# Tuning a minibinder against pyridoxamine 5'-phosphate oxidase

The target is pyridoxamine 5'-phosphate oxidase from Streptomyces: MYANDGFRELDRQECLQLLAKVPVGRIVHTRQALPAVLPVNFALDGDGTVLLRTSAASELVRAIHGSVVAFEADQVDPDTQSGWSVVVTGAATVVTDAAEHERLVRTGPRSWAPAPHEVFVRIAPELVTGRELVGGRSLYGLTP

The starting design is a helical binder of 63 residues: SKKKELQIWLALSFVDVYHFLRFGPGDPKEILKEAKKMLKEIHKELRKKAKENGVPYEDVFKN

Backbone model:
Amino acid sequence: MYANDGFRELDRQECLQLLAKVPVGRIVHTRQALPAVLPVNFALDGDGTVLLRTSAASELVRAIHGSVVAFEADQVDPDTQSGWSVVVTGAATVVTDAAEHERLVRTGPRSWAPAPHEVFVRIAPELVTGRELVGGRSLYGLTP
Amino acid sequence: SKKKELQIWLALSFVDVYHFLRFGPGDPKEILKEAKKMLKEIHKELRKKAKENGVPYEDVFKN
Repeated sequence: MYANDGFRELDRQECLQLLAKVPVGRIVHTRQALPAVLPVNFALDGDGTVLLRTSAASELVRAIHGSVVAFEADQVDPDTQSGWSVVVTGAATVVTDAAEHERLVRTGPRSWAPAPHEVFVRIAPELVTGRELVGGRSLYGLTP
Repeated sequence: SKKKELQIWLALSFVDVYHFLRFGPGDPKEILKEAKKMLKEIHKELRKKAKENGVPYEDVFKN
């Protein structure tokens, strides 16, 4: 899709360390064969699993449960023109086990807009990829 | 599975479109035009990959 010699591909450990620095990312999924993108609060589980807390009634949950999705987070400093982007790609599943739900209420992501009947969604880290832009380059690099 | 591999490829390809829409250079109309072109090329490549892997194209959008 693109390549740029002004950025560095990140390994898994670097990706996970960077994801810990931001509280918001985006879910990229497929809707009617097109991309759909929604910002979400998240946390990481110990193995790189992305955890979301959201309403059980939300259109997001219905759209992504059982689907392969991408979770993307980034941070770009406009003053230095440096930044990074990390993508965790894998299957999204709703947590249905009651004991695990209760654990996640205590230890999981915070909810900035609490709603009744919240659920947790896991995105399995089946592929973790990332790029770091080293000064003076856009994260996208060369575009048409 | 081959289907799952295609679904992962597609999700990553859609991230590229999102990155272009967010960070791409130029005015918004030109950015949108190019993003639509990127989507057409993604689906063209997906049809090719699906055929090569024996996966019906429509099945990639099913779970």

The site is a surface of strands and neighboring loops. On the target, Val28, Pro35, Val68 and Val87 offer nonpolar surface, while Arg26, Glu72, Asp74 and Glu126 bring charge. The binder lays its first helix across this surface, with further contacts from its other helices and its tail.

All structures and binding effects here are computed rather than measured, so they may be mistaken. Each step mutates the baseline, the best binder so far, and is compared with it.

## F20H+L32R

Should F20H+L32R be avoided? No, it is predicted to boost binding. The binder's Phe20 rests against the target's Tyr140, which the smaller histidine only grazes. Position 32, in the second helix, has no lasting target contact as leucine or arginine. The contacts do not explain the gain, and neither mutation can be credited alone. Both enter the baseline.

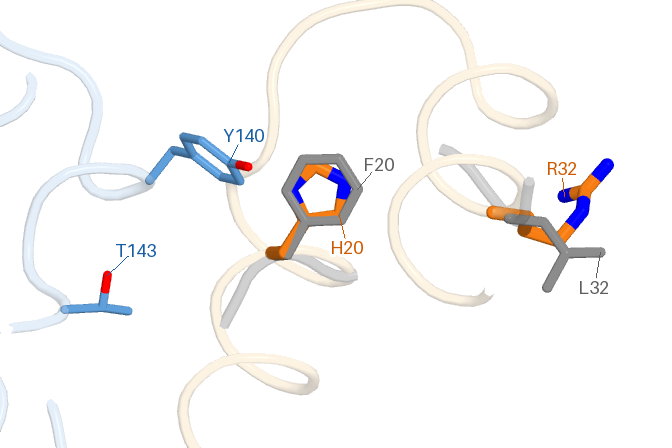
F20H+L32R near the target's Tyr140 and Thr143, with old side chains in gray, new ones in orange and target residues in blue. Dashes in these pictures mark polar contacts in a single prediction; the discussion ignores those that don't recur across predictions.

## I8V+N63I

Is I8V+N63I harmful or helpful? Very harmful to predicted binding. In the binder's first helix, Ile8 touches the target's Val68 and Thr89, while the shorter valine reaches only Thr89. At the binder's tail, Asn63 hydrogen-bonds to the target's Ser67 and His65 backbone. Isoleucine's side chain cannot do that and just lies against Gly66. Either loss could matter, and the baseline stays.

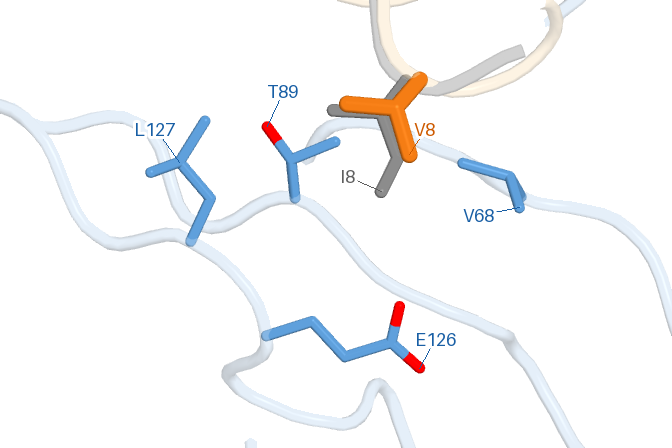
I8V with the target's Val68, Thr89, Glu126 and Leu127.

## F23V

Would F23V be a step backward for this binder? Yes, predicted binding worsens sharply. At the end of the binder's first helix, Phe23 nestles against the target's Val76 and Leu139, whereas valine makes no stable contact. Being hydrophobic is evidently not enough here, and the ring's reach probably matters. Phe23 stays.

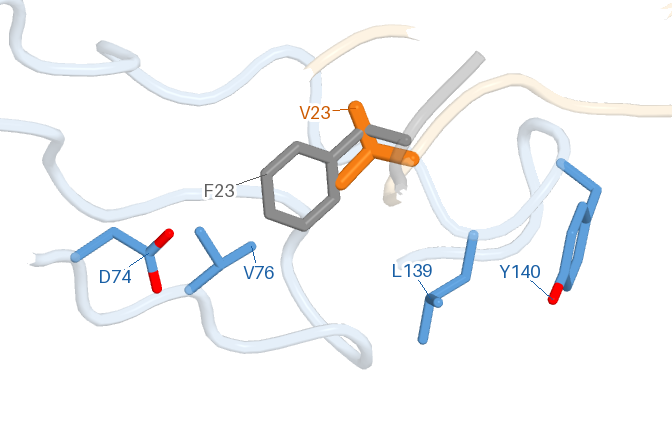
F23V with the target's Asp74, Val76, Leu139 and Tyr140.

## I31R+K37E

Should I31R+K37E be avoided? No, the model expects stronger binding. Both positions lie in the binder's second helix, and neither holds a target contact before or after. Elsewhere, the binder's Lys4 settles against the target's Glu126. The benefit may be indirect, perhaps through the helix's surface charge, but the cause is unclear. The pair joins the baseline.

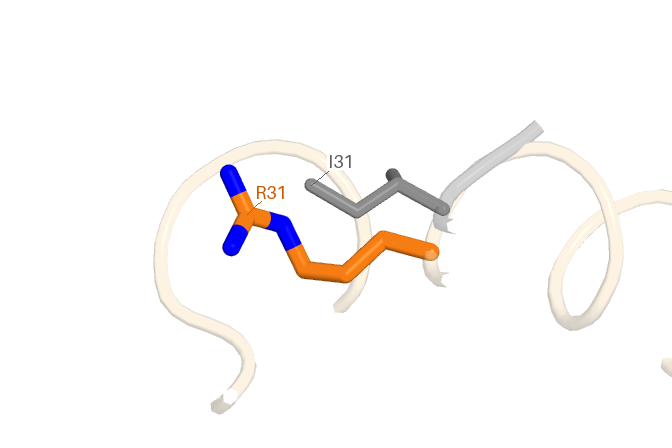
I31R, with no target residue close enough to draw.

## A11K+F23V

Is A11K+F23V harmful or helpful? Strongly harmful, according to the prediction. The binder's Ala11, in the first helix, only skims the target. Lysine extends to the target's His29, Val68 and Val69 and hydrogen-bonds to Thr30 and the Val68 backbone. Meanwhile, valine at binder position 23 gives up the ring's contacts, now with the target's Asp74 and Val76. F23V alone already fares badly, so lysine's own effect is unknown. Neither is kept.

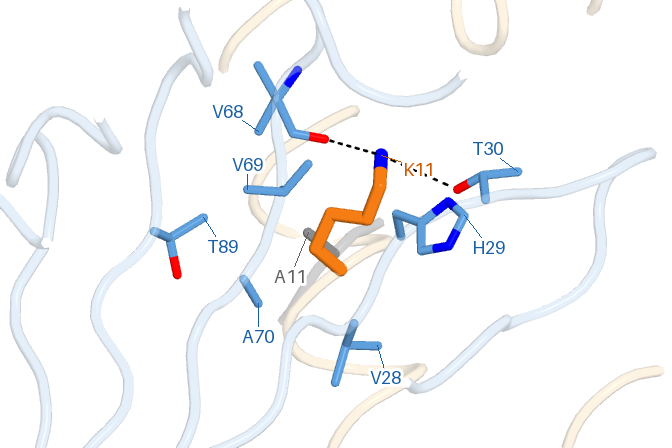
A11K with the target's Val28, His29, Thr30, Val68, Val69, Ala70 and Thr89.

## L12Q+H19E

Would L12Q+H19E set the binder back? Yes, modelled binding worsens. Both mutations sit in the first helix. Glutamine at 12 trades leucine's contact with the target's Val87 for one with Leu127 and a hydrogen bond to Thr89.

The binder's His19 hydrogen-bonds to the target's Glu72 and Ser85. Glutamate keeps the Ser85 bond and forms a salt bridge with the target's Arg131, but brings negative charge close to Glu72. That repulsion or the lost hydrophobic contact may outweigh the gains. The baseline stands.

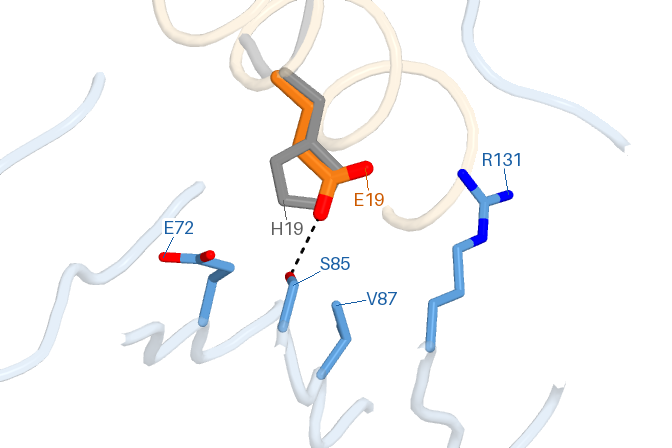
H19E with the target's Glu72, Ser85, Val87 and Arg131.

## R22V

Should R22V be avoided? Yes, predicted binding drops steeply. Late in the first helix, the binder's Arg22 forms a salt bridge with the target's Asp74, despite lying near the target's like-charged Arg26. Valine loses touch with both. The bridge seems worth much more than the repulsion costs, and Arg22 remains.

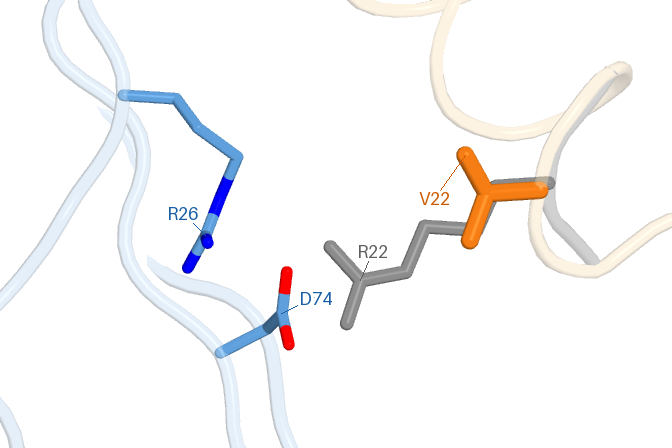
R22V with the target's Arg26 and Asp74.

## Y18E

Is Y18E harmful or helpful? Neither, apparently, as predicted binding hardly moves. In the first helix, the binder's Tyr18 hydrogen-bonds to the target's Arg26 and leans on Arg26 and Val37. Glutamate retains only the Val37 contact. However, the binder's Arg22 now lies against the target's Arg26 and gains a salt bridge to Glu72, which may compensate. The baseline keeps tyrosine.

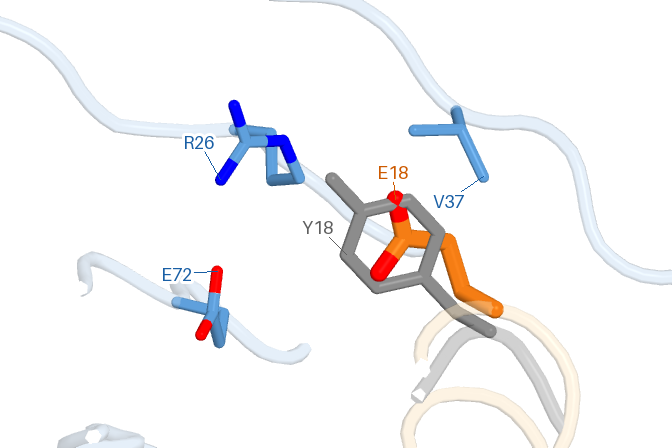
Y18E with the target's Arg26, Val37 and Glu72.

## A11I

Would A11I be a step backward? No, it is a predicted step forward. Where the binder's alanine only brushes the surface, isoleucine fits against the target's Val28, His29, Val69 and Ala70. The binder's His19 loses its hydrogen bond to the target's Ser85, and its Lys4 fits less closely against Glu126. Filling a largely nonpolar gap appears to more than repay those losses. A11I enters the baseline.

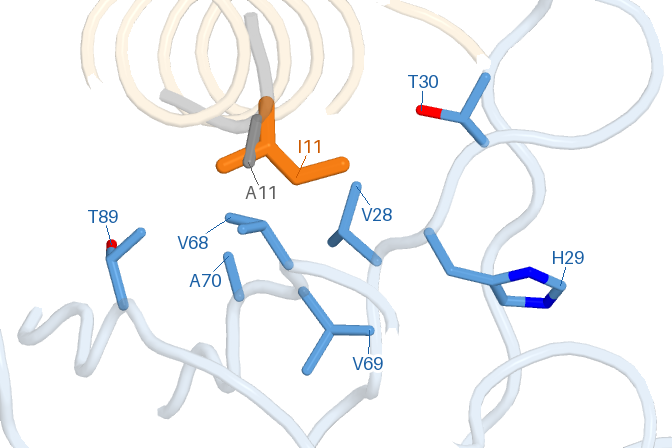
A11I with the target's Val28, His29, Thr30, Val68, Val69, Ala70 and Thr89.

## F14K+H20I

Should F14K+H20I be avoided? Yes, computed binding falls a long way. Midway along the first helix, the binder's Phe14 covers the target's Thr30, Leu34 and Pro35. Lysine instead touches the target's Val28 and hydrogen-bonds to the backbone of Thr30 and Gln32. The binder's second helix also loses its Leu39 contact with the target's Pro35 and its His43 hydrogen bond to the Ala33 backbone.

Isoleucine at binder position 20, like histidine, only grazes the target's Tyr140. The missing ring is therefore the likelier cause, though it is not tested alone. Both mutations are dropped.

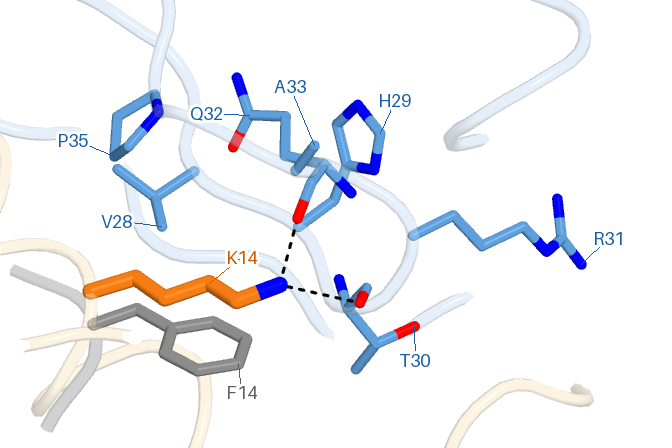
F14K with the target's Val28, residues His29 through Ala33, and Pro35.

## I11M+Y18R

Is I11M+Y18R harmful or helpful? Harmful, the model suggests. Methionine at binder position 11 gives up the target's Val28 and Ala70 and reaches Val68 and Thr89 instead. Arginine at binder position 18 gains salt bridges to the target's Glu72 and Asp74, but replaces tyrosine's hydrogen bond to Arg26 with a like-charge encounter. A poorer fit, repulsion or both could be responsible. The baseline is unchanged.

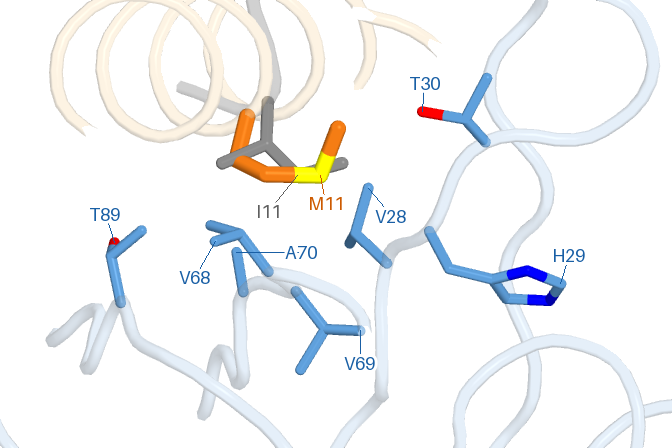
I11M with the target's Val28, His29, Thr30, Val68, Val69, Ala70 and Thr89.

## K4M+F61V

Would K4M+F61V be a setback? No, in predicted binding it is more like standing still. Near the start of the first helix, methionine loses Lys4's salt bridge to the target's Glu126 but touches that residue and Val68. In the third helix, valine keeps Phe61's contact with the target's Ala33 and loses Thr30. The binder's Ile11 and Asn63 also rearrange their contacts, which may cushion the losses. The pair is not adopted.

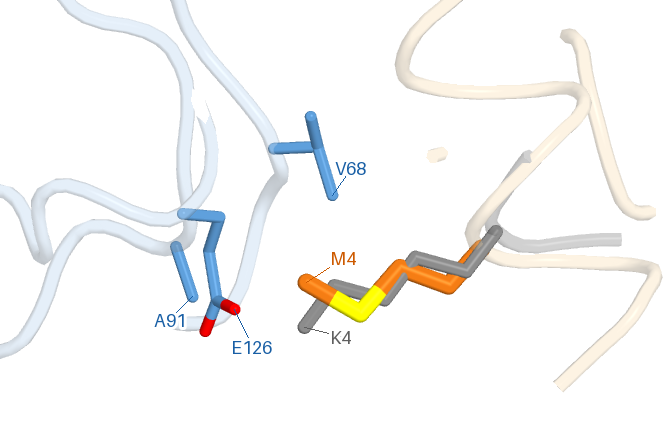
K4M with the target's Val68, Ala91 and Glu126.

## D16E

Should D16E be avoided? Not necessarily, since its predicted effect is neutral. The binder's Asp16, in the first helix, has no persistent target contact. The longer glutamate forms a salt bridge with the target's Arg131 and touches Pro144. Such a bridge may add little if water competes for the charges. Asp16 stays.

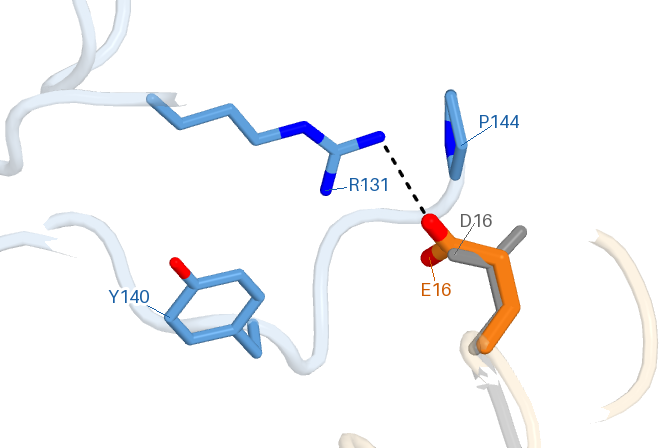
D16E with the target's Arg131, Tyr140 and Pro144.

## V17A+L39R

Is V17A+L39R harmful or helpful? Harmful to modelled binding. Binder position 17, in the first helix, has no lasting target contact either way. At 39, in the second helix, both leucine and arginine touch the target's Pro35. The contacts leave the decline unexplained, although removing hydrophobic bulk could loosen the binder's own fold. Neither mutation is retained.

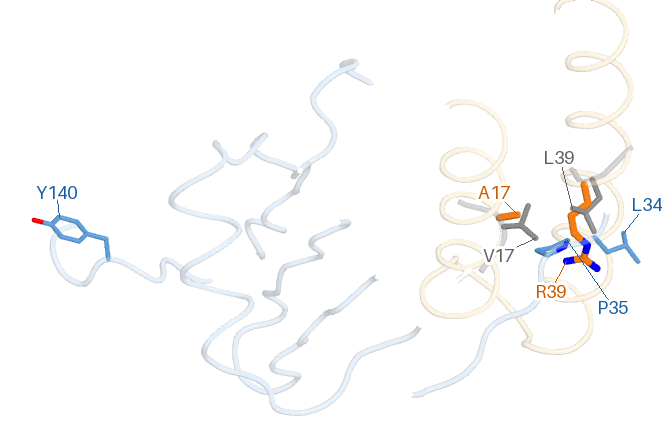
L39R and V17A with the target's Leu34, Pro35 and Tyr140.

## G24N

Would G24N be a step backward? No, predicted binding stays about level. In the loop after the first helix, the binder's Gly24 just brushes the target's Gln81, and asparagine finds no stable partner. The position seems to contribute little directly, and glycine remains.

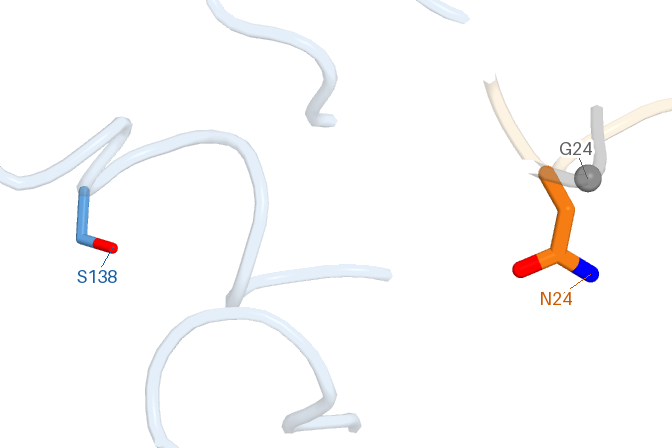
G24N with the target's Ser138.

## K4E+D16F

Should K4E+D16F be avoided? Yes, binding is expected to drop. Glutamate at binder position 4 loses the target's Val68 and turns the salt bridge with Glu126 into a meeting of like charges. Phenylalanine at binder position 16 gains contact with the target's Gly141 and Thr143. Since the earlier pair containing K4M is neutral, repulsion seems a likelier cause than the lost bridge alone, though D16F could contribute. The baseline holds.

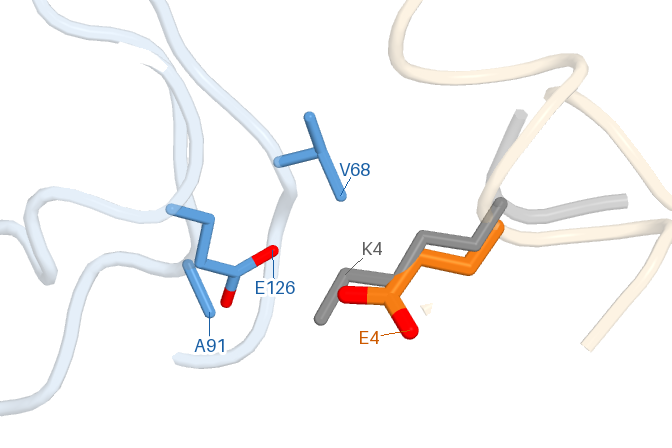
K4E with the target's Val68, Ala91 and Glu126.

## What this target wants

The best design carries A11I+F20H+I31R+L32R+K37E. It is predicted to bind far better than the start, with a confidently modelled interface.

Its sequence is: SKKKELQIWLILSFVDVYHHLRFGPGDPKERRKEAKEMLKEIHKELRKKAKENGVPYEDVFKN

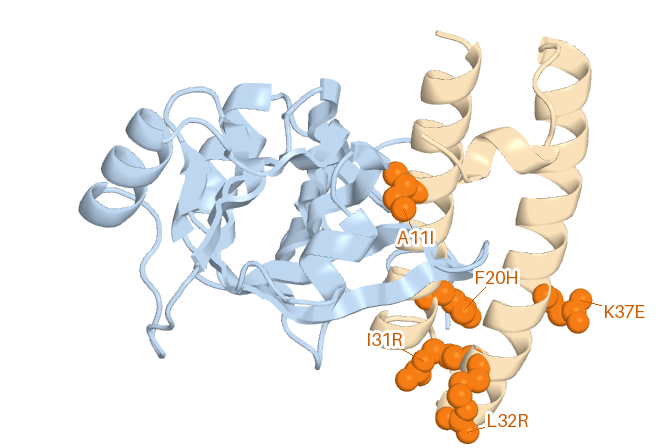
The final complex, with the target in pale blue, the binder in pale orange and side chains that differ from the start as orange spheres.

The predictions favor a binder whose first helix carries the interface. The clearest evidence comes from single mutations: a branched hydrophobic residue at 11 against the target's Val28, Val69 and Ala70, a long positive side chain at 22 for Asp74, and a large ring at 23 beside Val76.

Paired mutations suggest, less firmly, keeping the binder's Phe14 over the target's Leu34 and Pro35, along with its hydrophobic Ile8, Leu12 and Leu39 and its hydrogen-bonding His19 and Asn63. Binder positions 16, 18 and 24 tolerate some change, and the polar substitutions at 20, 31, 32 and 37 are favored in pairs for reasons the contacts do not reveal.

The predictions argue against shrinking the side chains at binder positions 22 and 23 and, more tentatively, against placing acids beside the target's Glu72 or Glu126. They also caution against trading a close hydrophobic fit for extra hydrogen bonds or salt bridges.